Biochemist: Which surface of the target does this nanobody cover?

Structural biologist: Mostly a face of beta strands on a fibronectin type-III domain of human usherin, along with the adjoining loops. Every structure and binding effect here comes from computer prediction rather than laboratory measurement.

Biochemist: The target sequence is: VPQNVGPLSVIPLSESYVVISWQPPSKPNGPNLRYELLRRKIQQPLASNPPEDLNRWHNIYSGTQWLYEDKGLSRFTTYEYMLFVHNSVGFTPSREVTVTTLAG

The starting nanobody is: QLQLQESGPGLVKPSETLSLTCTVSGGSVSSPDYFWGWIRQPPGKGLEWIGHIYSDGVTFYNPSLENRVTISVDTSKNQFSLKLSSVTAADTAVYYCARFNINSLSLDELDFDYRGQGTLVTVSS

Modelled complex:
């Protein structure tokens, strides 16, 4: 599997928009790296009821690029992101990163 | 107690489709904390991840196989399945179904929390 998966860079650009970027692992241990980006909502203080998807992981991106623009998010909401880095043998996760979107 | 059991034909002809089913007991394929996958071990080689499916039906496949692989889930039977089309002798392997816990994956290694006993599939004329 890939090794030494580095940290995600997560930048909240607005109340509904976060940019996530990363670098390829320093030990890819094979060719043909692919990425899955997972997101979950962990807190939404402005919601009047708990969201249905609270704490549920969703695969939001699959591909070969090292950047993803995450749009359509809820305002003032805390999300957690995690990356899976794949080669032909398998995959390894990044550490999770938490971000809160702007209030607007 | 969670158990995973592979079932399907042990012999498949070249160019045909390999088809396996994993029956899950003692747990649910619909649980959002897990995803479900297929791994294989060719004779004399290490484990190779084939692909996986999340509880909402989203799939991700090994890039070297992705044009031949379909993984699906049947929640009414508590099963998930593998189809691998256009097989060759290189697809001969022991095939395992597995569960992965999204919240407890280890860094720098392929880490599943449960695996089936495995089933040998031989591709031969």
């Amino acid at each position: 599997v890939p090794q030494n998966v580095g940290p995600l860079s997560v930048i909240p650009l607005s109340e509904s928009y976060v940019v996530i970027s990363w670098q390829p692992p320093s030990k890819p241990n094979g060719p043909n790296l692919r990425y899955e980006l997972l997101r979950r909502k962990i807190q939404q203080p402005l919601a009047s009821n708990p969201p249905e998807d609270l704490n549920r992981w969703h695969n939001i991106y699959s591909g070969t690029q090292w950047l993803y623009e995450d749009k359509g998010l809820s305002r003032f909401t805390t999300y957690e992101y995690m990356l899976f880095v794949h080669n032909s043998v398998g995959f390894t996760p990044s550490r999770e990163v938490t971000v809160t979107t702007l209030a607007g | 107690q969670l158990q995973l059991q592979e079932s399907g034909p042990g012999l498949v002809k070249p160019s045909e489709t390999l088809s396996l089913t994993c029956t899950v007991s003692g747990g649910s394929v619909s649980s959002p904390d897990y995803f479900w996958g297929w791994i294989r071990q060719p004779p004399g080689k290490g484990l190779e991840w084939i692909g996986h499916i999340y509880s909402d039906g989203v799939t991700f496949y090994n890039p070297s196989l992705e044009n031949r692989v379909t993984i699906s889930v049947d929640t009414s039977k508590n099963q998930f399945s593998l189809k691998l089309s256009s097989v060759t002798a290189a697809d001969t392997a022991v095939y395992y179904c597995a569960r992965f816990n999204i919240n407890s994956l280890s860094l720098d290694e392929l880490d599943f929390d449960y695996r089936g006993q495995g089933t040998l599939v031989t591709v031969s004329s």

Numbering runs sequentially along each chain, without an antibody scheme. Would you keep the p.Ser106Ala/p.Asp108Leu variant or drop it?

Structural biologist: Drop it; predicted binding suffers. In the binder's CDR3, Ser106 only grazes the target, but Asp108 rests against target Gln3 and hydrogen-bonds to the Asn4 backbone and, through its own backbone, to Thr92. Leucine cannot make the side-chain bond, which may matter, though the variant has no reliable placement and neither edit is isolated.

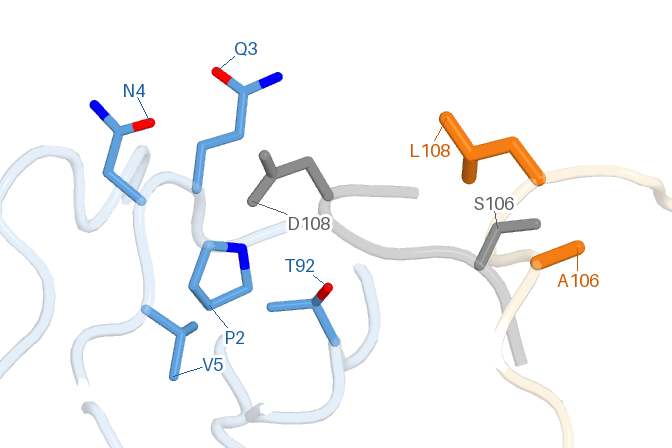
The p.Ser106Ala/p.Asp108Leu edits on the earlier pose near target Gln3, Asn4 and Thr92, with old side chains gray, new ones orange and target residues blue. These views use one predicted model apiece and draw its polar contacts as dashes; the description keeps to bonds found in a majority of the models.

Biochemist: After p.Phe35Asn, does the nanobody bind more or less avidly?

Structural biologist: Less avidly, the prediction suggests. Phe35 in CDR1 lies against target Phe84 and Phe91. Where the variant would sit is uncertain, but a small polar amide is probably a poor partner for that aromatic patch.

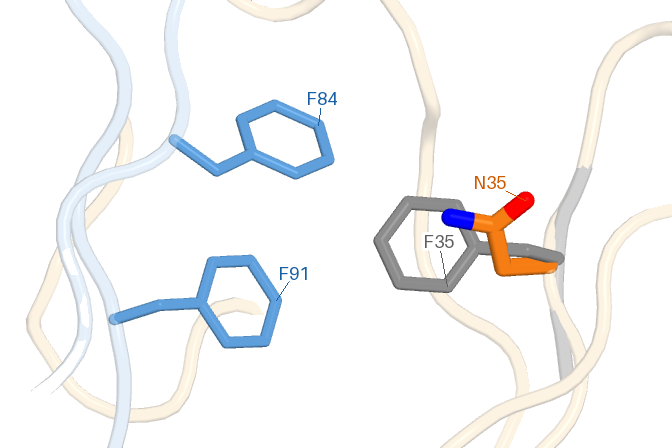
The p.Phe35Asn edit on the earlier pose, with target Phe84 and Phe91.

Biochemist: What is the impact of p.Tyr54Phe/p.Phe100Ile on binding strength?

Structural biologist: Computed strength decreases, and no dependable complex emerges. Tyr54 in CDR2 hydrogen-bonds to target Glu36, while Phe100 in CDR3 meets target Phe91. One edit removes a hydroxyl and the other an aromatic ring, so either could be responsible.

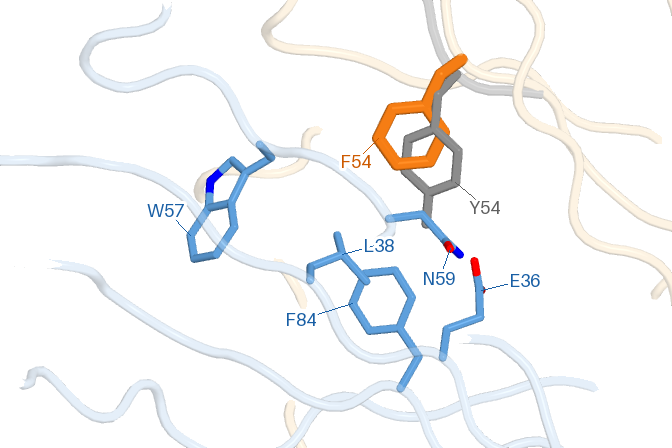
The p.Tyr54Phe edit on the earlier pose, near target Glu36, Leu38 and Asn59.

Biochemist: How would you characterise the effect of p.Phe60Asp?

Structural biologist: Unfavourable: modelled binding suffers. The ring of Phe60 in CDR2 covers target Glu36, Ser62 and His86. Aspartate's own contacts are unresolved, but it would plausibly give up that cover and bring a negative charge close to Glu36.

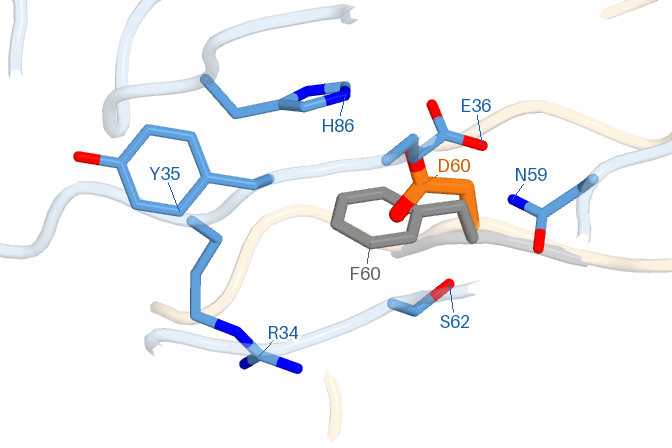
The p.Phe60Asp edit on the earlier pose, beside target Glu36, Ser62 and His86.

Biochemist: Would p.Phe60Tyr/p.Phe100Tyr compromise the binder's hold?

Structural biologist: Yes, it is predicted to. Both rings survive, each gaining a hydroxyl, yet the binder has no convincing position. The site around target His86, or the one at Phe91, may have little room for an added polar group; I cannot tell which.

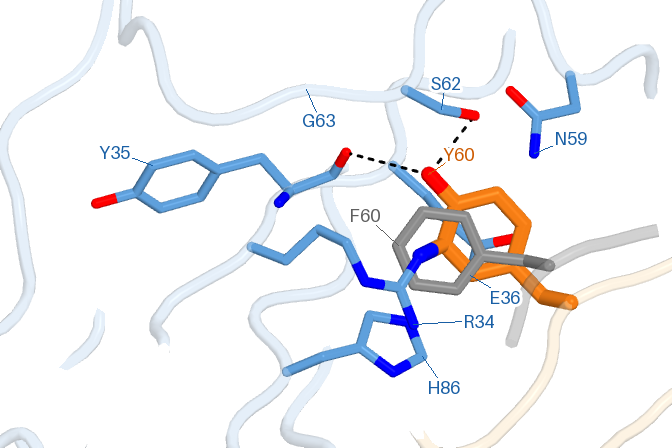
The p.Phe60Tyr edit with target Glu36, Ser62 and His86.

Biochemist: Is p.Tyr54Ser one to keep or drop?

Structural biologist: Drop it; binding is expected to weaken. Besides bonding to target Glu36, binder Tyr54 leans on target Leu38 and Asn59. Serine retains a hydroxyl but is probably too short for either job, although its placement is unclear.

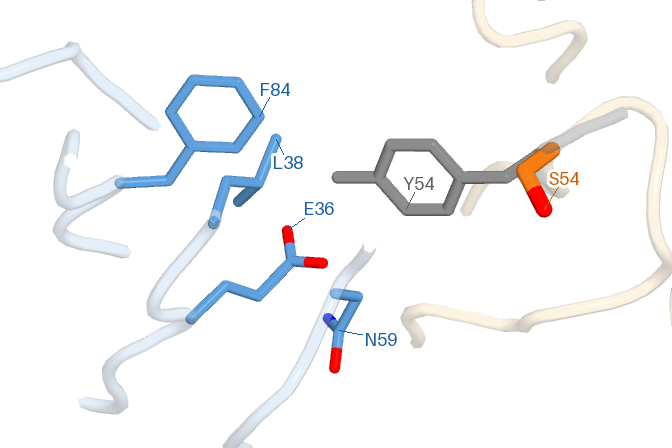
The p.Tyr54Ser edit on the earlier pose, with target Glu36, Leu38 and Asn59.

Biochemist: Does p.Phe60Gln make binding more or less avid?

Structural biologist: Less avid, as modelled, with no trustworthy bound arrangement. Glutamine is neutral, so repulsion from target Glu36 cannot be the whole story at this position. Losing the broad ring against target His86 and its neighbours would fit both this result and the aspartate one.

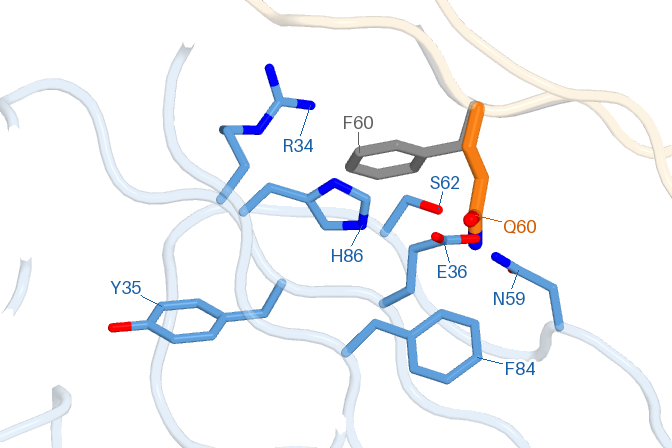
The p.Phe60Gln edit on the earlier pose, near target Glu36, Ser62 and His86.

Biochemist: What does p.Phe35Val/p.Phe60Asn do to binding strength?

Structural biologist: Predicted strength decreases. The binder gives up its ring against target Phe84 and Phe91 along with the one against His86. Valine stays hydrophobic but may lack the reach. With paired edits and no firm geometry, I cannot divide the blame.

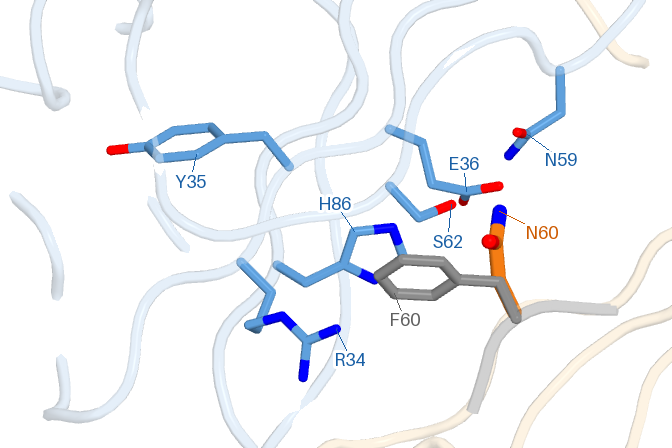
The p.Phe60Asn edit on the earlier pose, with target Glu36, Ser62 and His86.

Biochemist: Characterise the effect of p.Ile102Gly/p.Asp108Gly.

Structural biologist: Unfavourable: computed binding suffers. Binder Ile102 touches target Trp57, and binder Asp108 engages target Gln3, Asn4 and Thr92. Glycines remove both side chains and may loosen CDR3, though the variant's structure is too uncertain to confirm that.

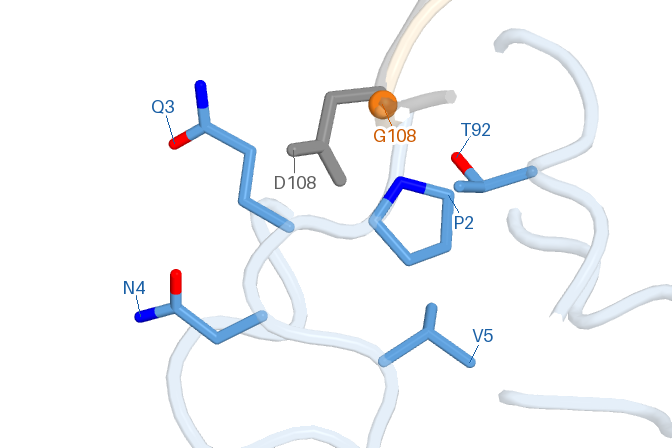
The p.Asp108Gly edit with target Gln3, Asn4 and Thr92.

Biochemist: Would p.Leu105Met/p.Glu109Gly compromise the hold?

Structural biologist: Unlikely; the predicted hold tightens, and this replaces the starting sequence as the working design. In CDR3, Leu105 contacts target Phe84 and Pro93, and methionine extends that to Phe91. Binder residue 109 only skims the target before and after. Elsewhere, binder Ile102 gains target Leu38, while binder Leu110 loses target Phe91. Flexible methionine may fit the aromatic patch better, or glycine may let the loop resettle.

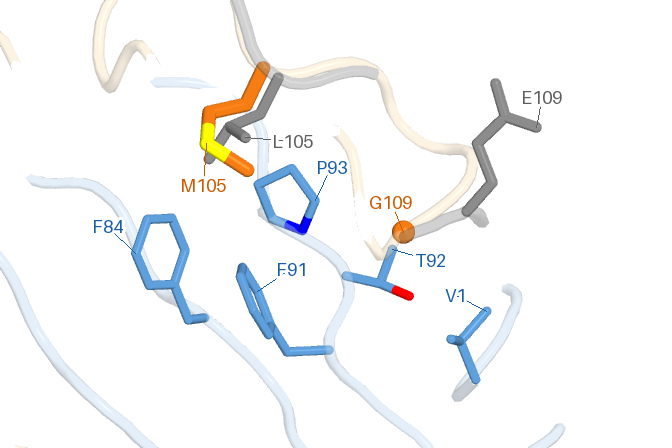
The p.Leu105Met/p.Glu109Gly edits with target Phe84, Phe91 and Pro93.

Biochemist: Would you keep or drop p.Pro32Trp?

Structural biologist: Keep it; modelled binding improves, so it joins the working design. Pro32 in CDR1 touches target Arg56, whereas tryptophan spans Arg56 and His58. Its broad indole probably suits the flat guanidinium and imidazole groups there.

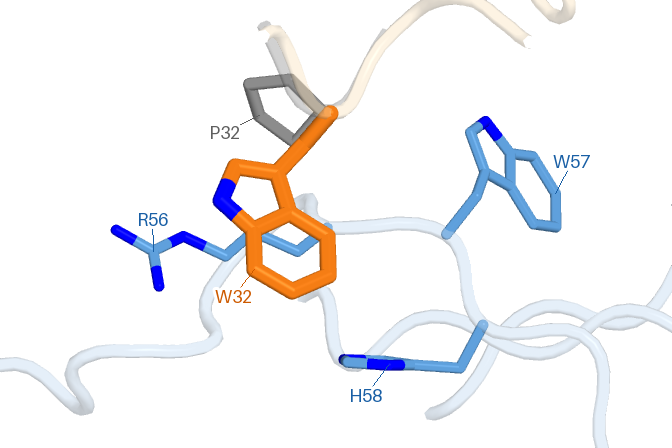
The p.Pro32Trp edit with target Arg56, Trp57 and His58.

Biochemist: After p.His52Asp/p.Phe60Tyr, is binding more or less avid?

Structural biologist: Far less avid, by prediction, and the binder has no settled position. His52 in CDR2 hydrogen-bonds to target Glu36 and rests on Phe91, so aspartate would probably set acid against acid. But binder Phe60, which by now also contacts target Arg34, changes too, and its tyrosine could share the blame.

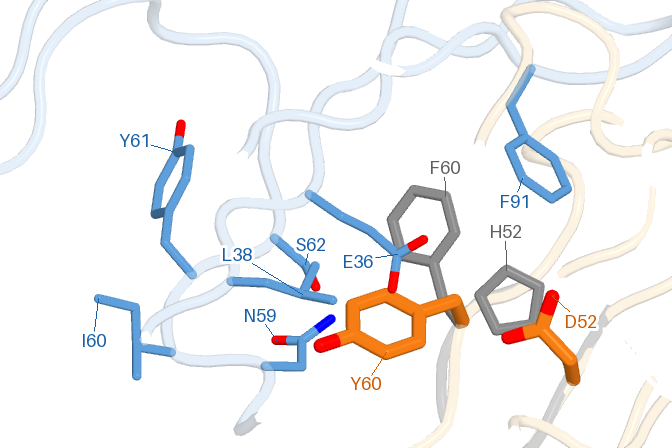
The p.His52Asp/p.Phe60Tyr edits on the earlier pose, near target Glu36, Ser62 and Phe91.

Biochemist: Identify the impact of p.Ile102Tyr/p.Ser106Lys on binding strength.

Structural biologist: Predicted strength increases greatly, and both edits enter the working design. Binder Tyr102 meets target Leu38 and Trp57, as isoleucine does, and Lys106, like serine, only brushes target Pro93. Binder Met105 gains target Met82, while binder Asn103 loses its hydrogen bonds to target Arg40 and Trp57. The larger ring may fill the hydrophobic surface better, but neither edit is isolated, and the contacts don't explain so large a gain.

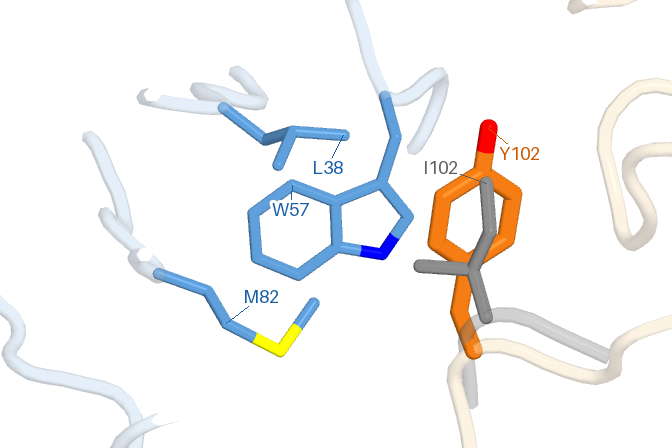
The p.Ile102Tyr edit with target Leu38, Trp57 and Met82.

Biochemist: How would you describe the effect of p.Trp32Pro/p.Asn101Asp?

Structural biologist: Unfavourable: expected binding suffers. Returning binder position 32 to proline preserves contact with target Arg56 but gives up His58. Binder residue 101 has no consistent target partner in either form. Tryptophan's earlier benefit makes its loss the likelier cause, though the new charge could contribute.

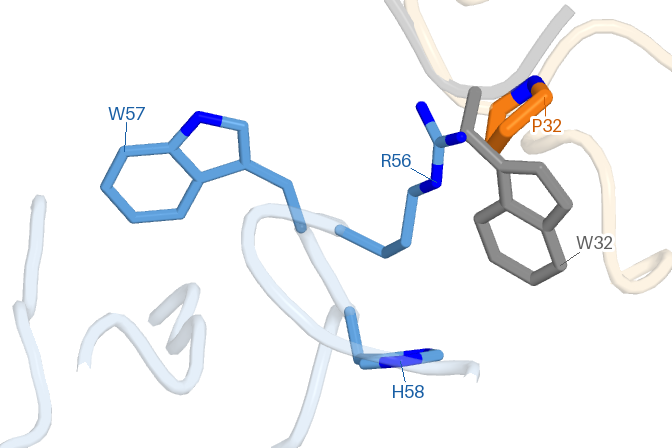
The p.Trp32Pro edit with target Arg56, Trp57 and His58.

Biochemist: Is p.Trp32Arg/p.Phe60Lys likely to compromise the hold?

Structural biologist: Yes, severely, according to the prediction. Aromatic side chains beside target Arg56 and Arg34 both become positively charged. Repulsion and lost packing are plausible causes, but there is no credible docked arrangement to check them against.

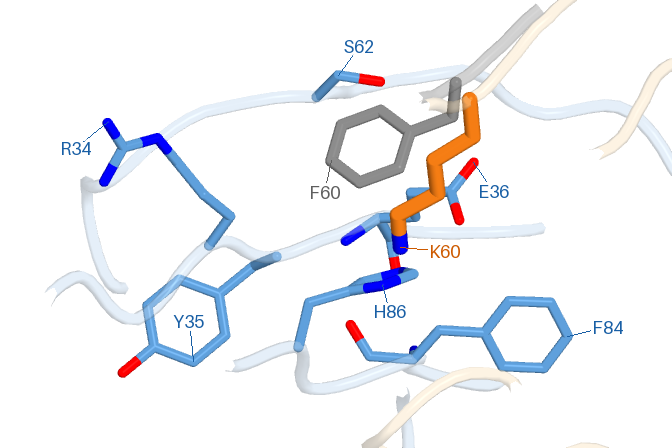
The p.Phe60Lys edit on the earlier pose, near target Arg34, Glu36 and His86.

Biochemist: Would you keep p.Trp32Thr/p.Lys106Trp or drop it?

Structural biologist: Drop it; computed binding suffers badly. Binder Thr32 retains target Arg56 but misses His58. Binder Trp106 now presses on target Pro93, while neighbouring Met105 loses target Met82 and Phe84. The added bulk may pull CDR3 off that hydrophobic patch, although either edit could be costly.

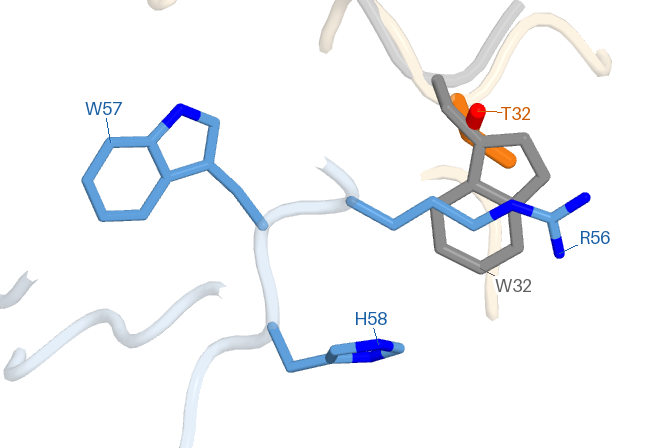
The p.Trp32Thr edit with target Arg56, Trp57 and His58.

Biochemist: Which design comes out best overall?

Structural biologist: The one carrying p.Pro32Trp/p.Ile102Tyr/p.Leu105Met/p.Ser106Lys/p.Glu109Gly. It is predicted to bind far better than the start, with a confidently modelled interface. Its sequence is: QLQLQESGPGLVKPSETLSLTCTVSGGSVSSWDYFWGWIRQPPGKGLEWIGHIYSDGVTFYNPSLENRVTISVDTSKNQFSLKLSSVTAADTAVYYCARFNYNSMKLDGLDFDYRGQGTLVTVSS

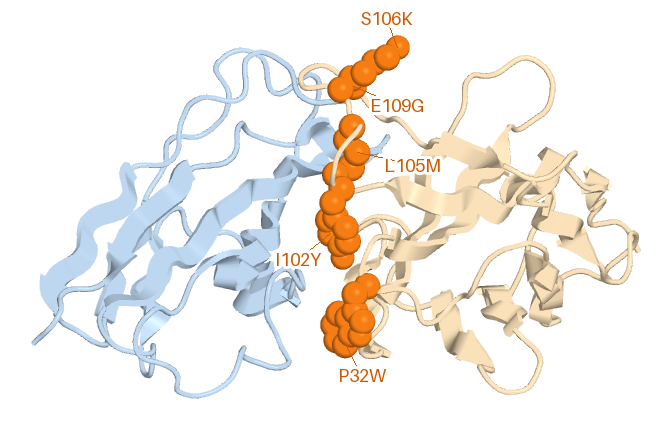
The whole final complex, with the target pale blue, the binder pale orange and side chains that differ from the start as orange spheres.

Biochemist: So what does this target want from a binder?

Structural biologist: The predictions favour hydrophobic cover over the target's Met82, Phe84 and Phe91, supplied by binder Phe35, Phe100, Met105 and Leu110. Framework Trp49 adds to it and makes a backbone hydrogen bond with target Val89. Around target Glu36, they favour hydrogen-bonding rings, binder His52 and Tyr54, with phenylalanine at position 60. Large aromatics appear to suit the neighbouring surface: binder Trp32 against target Arg56 and His58, and binder Tyr102 against target Leu38 and Trp57. The support for Tyr102 and Met105 comes only from paired edits.

The predictions argue against small or polar replacements for the binder's rings at 35, 54 and 60. More tentatively, they advise against placing acids near target Glu36, positive charges near target Arg34 and Arg56, or a bulky ring at binder position 106.